Designing a nanobody against the antiterminator Rof

The target is the transcriptional antiterminator Rof from Hydrogenovibrio, or one domain of it: MSISCHLYDQFEIAIMKHQQVKLSFHANKPDFVGHLKDLRTREGKEFVITESGDEICLDDVTDITVV

The starting nanobody, numbered sequentially along its chain: QVQLQESGGGLVQAGSSLRLACAATGSIFKIIGAGWYRQAPGKQRGMVAIITSSGRPYYADSVKGRFTISRDNAKNTVYLQMNSLKPEDTATYYCHALVATEEDSSYHYSLYWGQGTQVTVSS

Predicted structure:
Amino acid sequence: MSISCHLYDQFEIAIMKHQQVKLSFHANKPDFVGHLKDLRTREGKEFVITESGDEICLDDVTDITVV
Amino acid sequence: QVQLQESGGGLVQAGSSLRLACAATGSIFKIIGAGWYRQAPGKQRGMVAIITSSGRPYYADSVKGRFTISRDNAKNTVYLQMNSLKPEDTATYYCHALVATEEDSSYHYSLYWGQGTQVTVSS
Repeated sequence: MSISCHLYDQFEIAIMKHQQVKLSFHANKPDFVGHLKDLRTREGKEFVITESGDEICLDDVTDITVV
Repeated sequence: QVQLQESGGGLVQAGSSLRLACAATGSIFKIIGAGWYRQAPGKQRGMVAIITSSGRPYYADSVKGRFTISRDNAKNTVYLQMNSLKPEDTATYYCHALVATEEDSSYHYSLYWGQGTQVTVSS
């Protein structure tokens, strides 16, 4: 599956370029719009950390776009 | 304590090549994504090149075909090969990297900047 590798690269770039992004999620969860600060791996799962400090598990994300 | 140290800058004539290196030192597990930014006097700092953890490079339009970013994960070092240099490439070049540090049973990833290395291209 190359889709998750593609999404991971987009997260890296968005963090490094300090881009505003929209994240879409599974199961009718509201979109996140904002900046991302860094990444974290914990117990084999990967998380993105928002500028406000919230953690979002990458398993929950279906799409990332620059806005 | 993670530090990024740039090297390889200098004064060269137009058409010349330079190779920049950025070494990450300290308590480091690995570099995730890394890149080079540059800033000329009176201008905003801008992206030059980024290389992701998967090894994919991304370039600013102004350097495509002339610059090549690469990485040596064993040495925690990122390189920028700059060919066919132009006077407009004159700037301070900054290393910028997302670096993983190990903490108990998890990894923390943080952004770091280097102190910069000067590249001056004379006509």

All structures and changes in binding described here are computed, and none has been checked by experiment.

What does the replacement I50W, in the binder's CDR2, do to the starting design?

Prediction: It is predicted to destabilize the complex. Neither version can be placed reliably on the target, so contacts cannot explain the response to the larger side chain. The starting design remains the current lead.

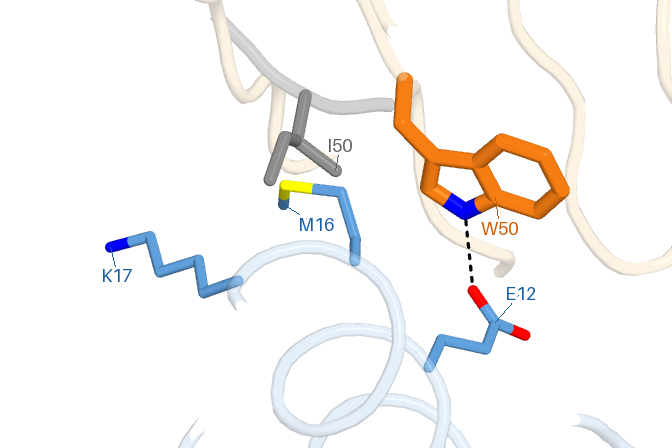
Binder replacement I50W, with the old side chain in gray, the new one in orange and target residues E12, M16 and K17 in blue. Only one of the repeated predictions is pictured each time, with dashes for its possible hydrogen bonds; the text goes by what most predictions agree on, which may be fewer bonds.

How does T52A, also in CDR2, fare?

Prediction: The predicted effect is neutral. Alanine removes a hydroxyl and a methyl group, but the binding geometry stays uncertain, and the replacement is not kept.

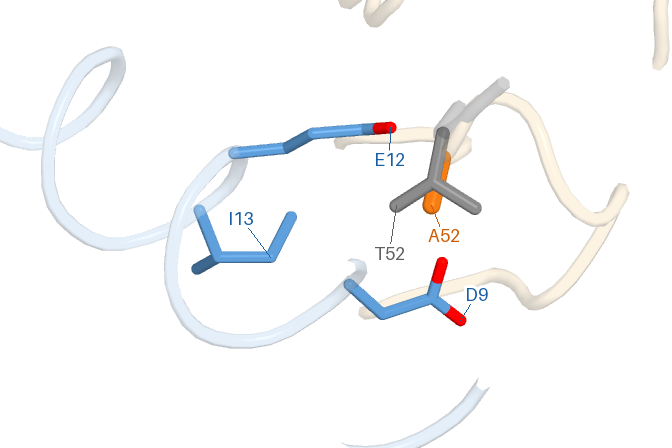
Binder replacement T52A, with target D9, E12 and I13.

What happens when I32V in CDR1 is combined with S106D in CDR3?

Prediction: The pair is predicted to stabilize the complex, and this design becomes the current lead. A defined interface now emerges, with binder V32 resting against target E12 and binder D106 against target T41 and R42. An acid may suit the neighborhood of that arginine, but neither replacement can be credited alone.

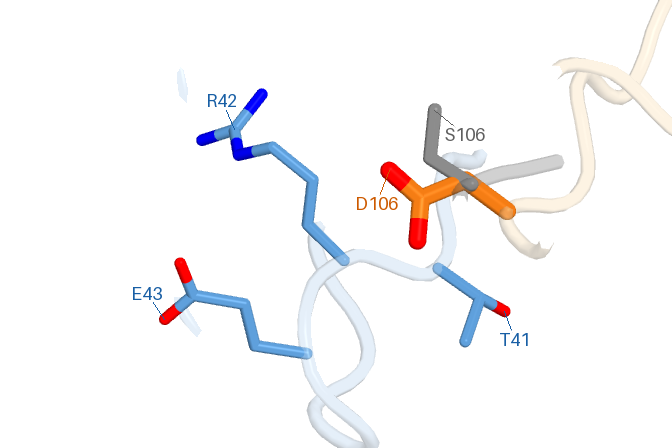
Binder replacement S106D, with target T41, R42 and E43.

What follows from H108R in CDR3?

Prediction: Predicted stability is about the same, so histidine stays. It packs against target R40 and hydrogen-bonds to it. Arginine instead forms a salt bridge with target D38 while bringing its positive charge close to R40, and the attraction and repulsion may cancel.

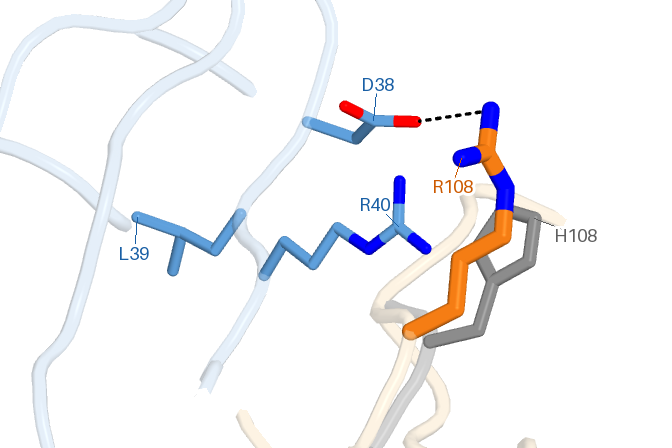
Binder replacement H108R, with target D38, L39 and R40.

What if H108G removes that side chain altogether?

Prediction: The predicted effect is again neutral, and the current lead stands. Glycine makes no lasting contact, and the backbone hydrogen bond between binder Y109 and target L39 also disappears. The histidine's contacts with target R40 therefore seem dispensable.

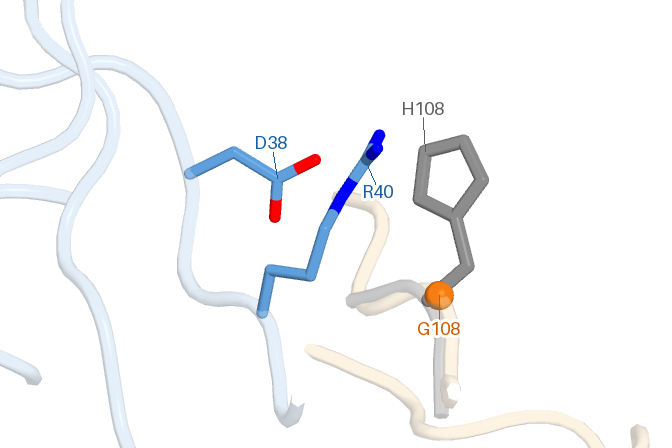
Binder replacement H108G, with target D38 and R40.

How does the complex respond to G33Q in CDR1?

Prediction: The predicted effect is strongly negative. Binder G33 only grazes target E12 and M16, yet with glutamine the nanobody no longer has a reliable placement. There may be no room for a side chain here, and glycine is retained.

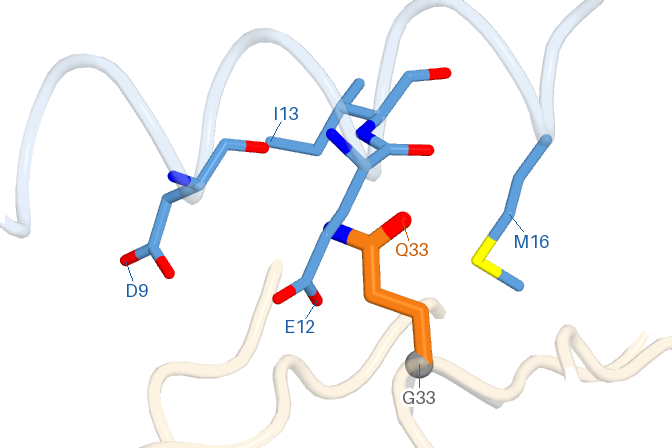
Binder replacement G33Q, laid onto the earlier design's pose, with target D9, E12, I13 and M16.

What is the effect of Y109I in CDR3?

Prediction: It is predicted to stabilize the complex greatly and joins the current lead. Isoleucine keeps the backbone hydrogen bond and packing with target L39, while giving up tyrosine's packing on target R40 and its hydrogen bond to target T41. Elsewhere, binder L98 settles against target E12 and M16. A smaller, beta-branched side chain may favor pairing with the target's strand and let the loop sit closer to its helix.

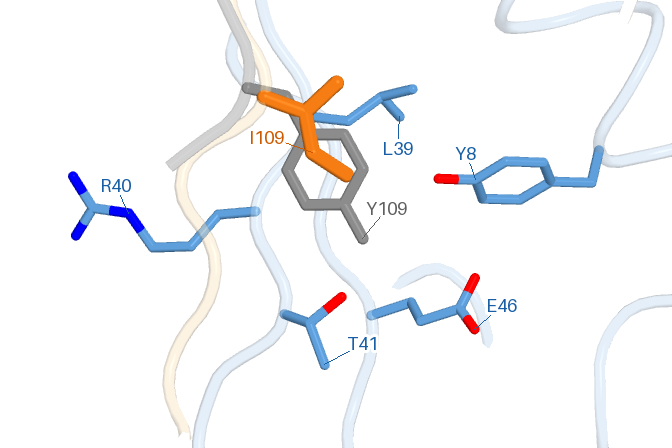
Binder replacement Y109I, with target Y8, L39, R40, T41 and E46.

What does T52I do in CDR2?

Prediction: The predicted effect is negative, so threonine stays. It hydrogen-bonds to target D9 and packs against D9 and I13, whereas isoleucine only packs, against target D9 and E12. Binder S54 also loses its bond to D9, and binder L111 its contact with target M16. Since alanine is neutral here, albeit in the poorly defined starting complex, nonpolar bulk beside the acids may matter more than the missing hydroxyl.

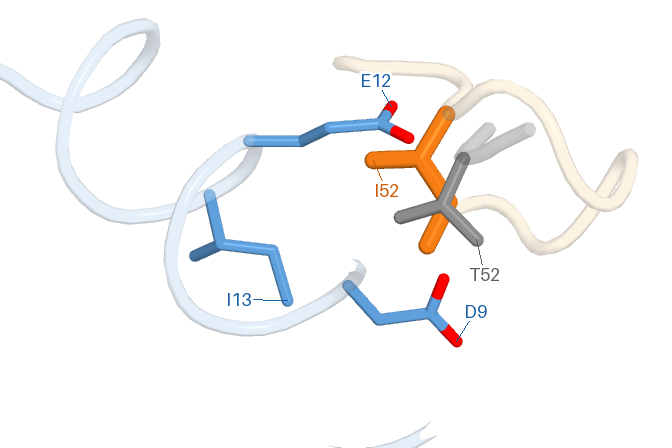
Binder replacement T52I, with target D9, E12 and I13.

How do D106P and I109R, both in CDR3, fare together?

Prediction: They are predicted to destabilize the complex severely, and neither is kept. Proline loses the aspartate's packing on target R42 and its hydrogen bond to the backbone of target E43. Binder R109 retains the contacts with target L39 and adds hydrogen bonds to target Y8 and T41, packing on R40 and a salt bridge with E46. Binder V32, meanwhile, comes away from target E12. Added polar contacts do not guarantee a gain, though either replacement could be responsible.

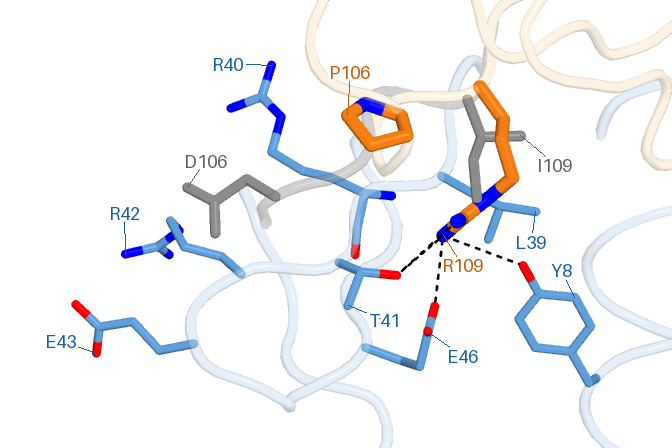
Binder replacements I109R and D106P, with target Y8, L39, R40, T41, R42, E43 and E46.

What comes of R56P in CDR2?

Prediction: A large destabilization is predicted, and arginine stays. Its salt bridge with target D9 vanishes and proline offers no stable contact in return, although binder T52 gains packing on target E12. Both the lost charge and proline's constraint on the backbone could contribute.

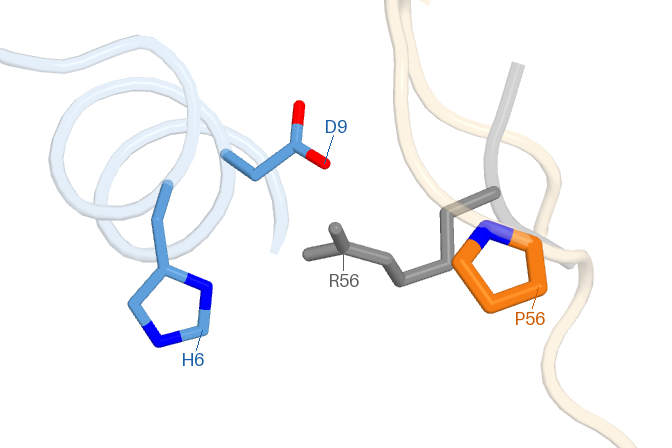
Binder replacement R56P, with target H6 and D9.

How does G33Y in CDR1 compare with the current lead?

Prediction: Its predicted effect is strongly negative, and it is discarded. Glycine's light touch on target E12 and M16 gives way to a complex with no well-defined arrangement. A flexible polar side chain and an aromatic one now give the same result, which suggests a lack of space.

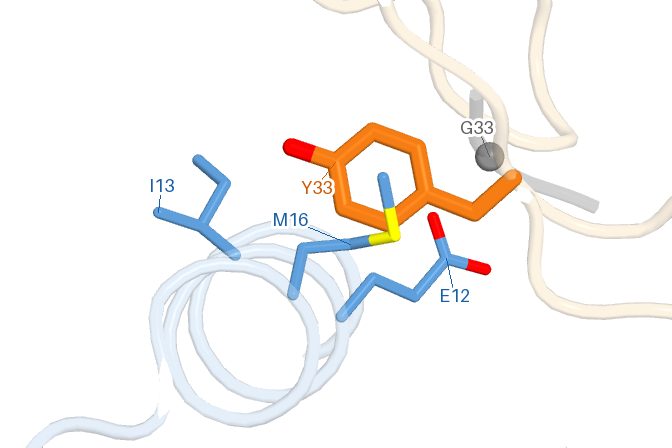
Binder replacement G33Y, with target E12, I13 and M16.

What about I109L in CDR3?

Prediction: Leucine is predicted to destabilize the complex greatly, so isoleucine remains. Both pack against target L39 and form the backbone hydrogen bond with it, so the contacts do not explain the difference. Isoleucine's beta branching, which favors an extended backbone, is one possible reason.

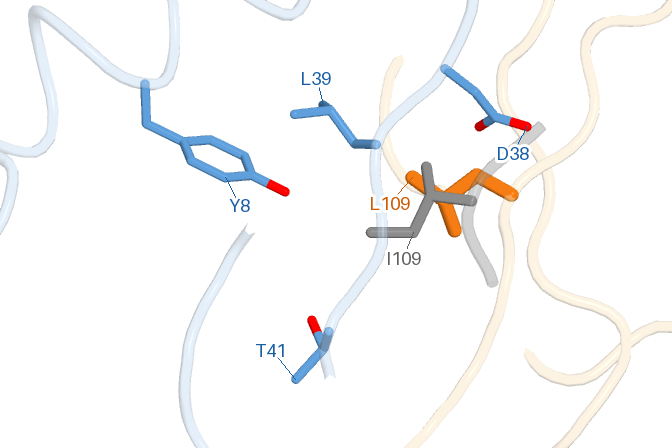
Binder replacement I109L, with target Y8, D38, L39 and T41.

What does the same exchange do in CDR2, as I50L?

Prediction: Little change in stability is predicted, and the current lead holds. Isoleucine lies against target M16 and K17, leucine only against K17. Given the tryptophan result, this position may prefer a medium-sized aliphatic side chain without demanding an exact shape.

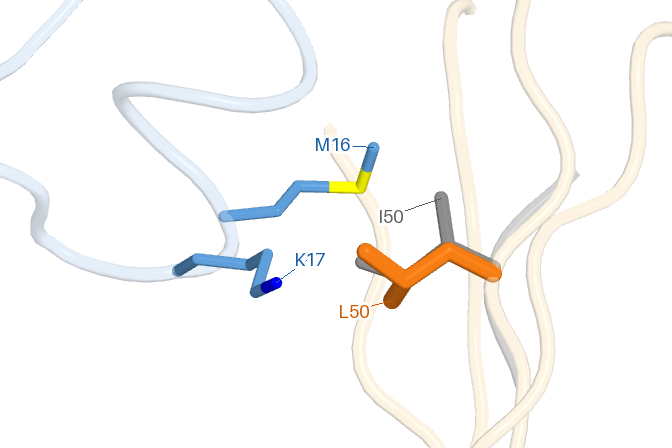
Binder replacement I50L, with target M16 and K17.

What happens with S53R and Y58N together in CDR2?

Prediction: The predicted effect is negative, and both are dropped. Binder R53 keeps the backbone hydrogen bond to target E12 and trades serine's side-chain bond for salt bridges with target E12 and E46, plus packing on Y8 and E12. Binder N58 loses tyrosine's packing on target I13 and only brushes target K17. The lost hydrophobic contact may outweigh the new charge pairs, but the two effects cannot be separated.

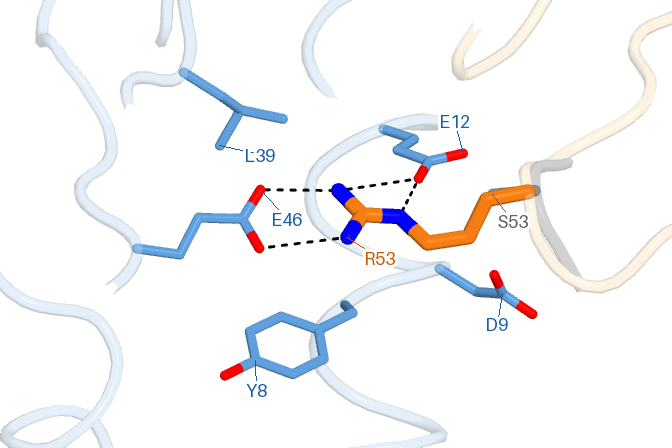
Binder replacement S53R, with target Y8, D9, E12, L39 and E46.

How does V32N in CDR1 affect the complex?

Prediction: The predicted effect is positive, making this design the current lead. Where valine simply rests on target E12, asparagine hydrogen-bonds to target Y8 and E12. The backbone of binder G33 gains a bond to E12 as well, and binder I109 now packs against target R40. A small amide probably suits this polar patch better than a hydrocarbon does.

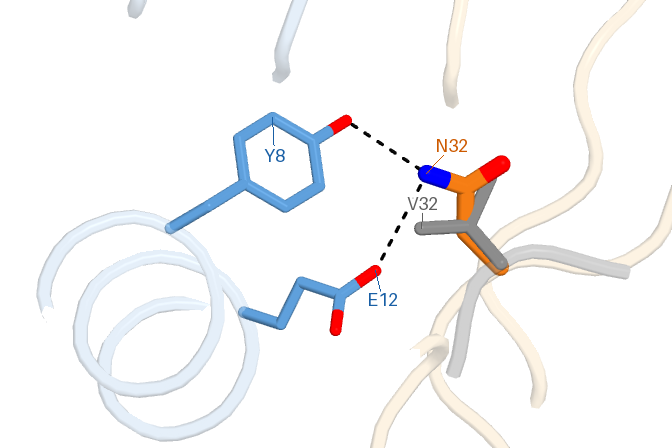
Binder replacement V32N, with target Y8 and E12.

What results from pairing S53Y in CDR2 with Y107E in CDR3?

Prediction: The pair is predicted to leave stability essentially unchanged and is not adopted. Binder Y53 keeps the backbone bond to target E12 but lacks serine's side-chain bond, and binder I109 loses its packing on target R40. Binder E107, like tyrosine, packs against target T41 and pairs with its backbone. Reliance on main-chain bonds may explain the tolerance, although opposing effects could also cancel.

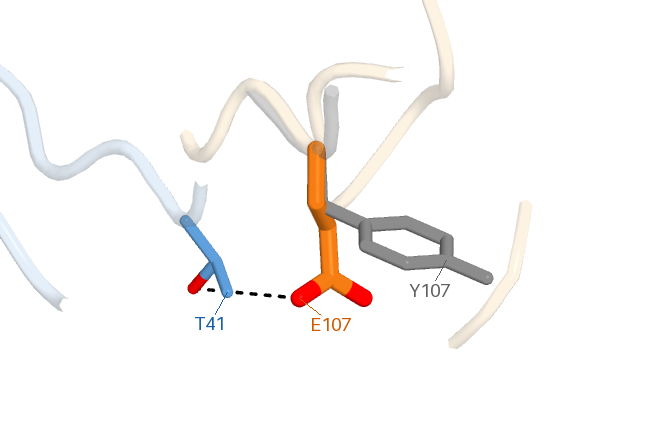
Binder replacement Y107E, with target T41.

What does A34K do in CDR1?

Prediction: It is predicted to destabilize the complex, so alanine stays. Either side chain only skims target M16, and the changes lie elsewhere. Binder Y37 gains a hydrogen bond to the backbone of target K17, binder M47 packs against K17, and binder R56 forms a salt bridge with target D9. However, binder D106 loses its salt bridge with target R42, and binder H108 and I109 lose their packing on target R40. Lysine may shift the nanobody toward the helix at the expense of the strand.

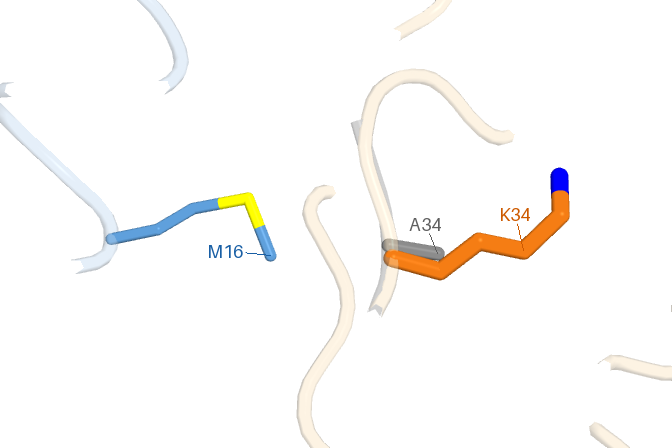
Binder replacement A34K, with target M16.

The best design overall carries I32N (by way of valine), S106D and Y109I. It is predicted to form a far more stable complex than the starting nanobody, with a confidently modelled interface.

Its sequence is: QVQLQESGGGLVQAGSSLRLACAATGSIFKINGAGWYRQAPGKQRGMVAIITSSGRPYYADSVKGRFTISRDNAKNTVYLQMNSLKPEDTATYYCHALVATEEDSDYHISLYWGQGTQVTVSS

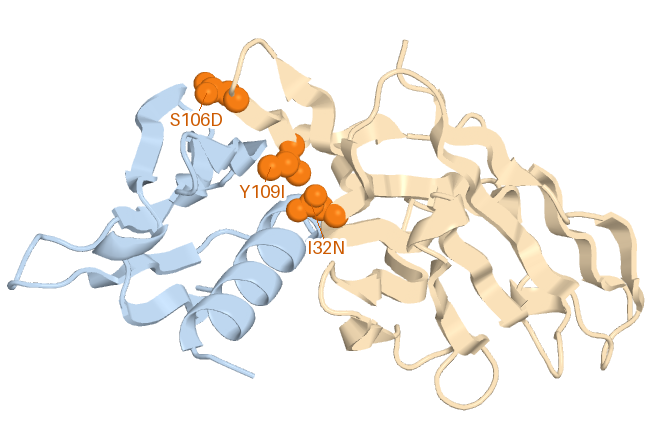
The whole final complex, with the target in pale blue, the binder in pale orange and the side chains that differ from the start as orange spheres.

What, then, does this target want from a binder? Along its helix, the predictions favor small hydrogen-bonding residues around the acids: binder N32, S53 and the G33 backbone at target E12, and binder T52 and S54 at target D9. Binder R56 lies nearby, bonding to target H6 in the best design. Target I13, I15 and M16 are covered by largely hydrophobic side chains, including binder I50, Y58, L98 and L111.

Along the target's strand, the predictions favor backbone pairing of binder 107 and 109 with target T41 and L39, with isoleucine clearly preferred to tyrosine or leucine at 109. Aspartate at binder 106 complements target R42, though its contribution is never isolated, and binder 108 tolerates very different residues.

In the binder, the predictions argue against large side chains at 33, lysine at 34, tryptophan at 50, isoleucine at 52 and proline at 56. They also disfavor D106P with I109R and S53R with Y58N, both of which gain salt bridges while giving up existing packing.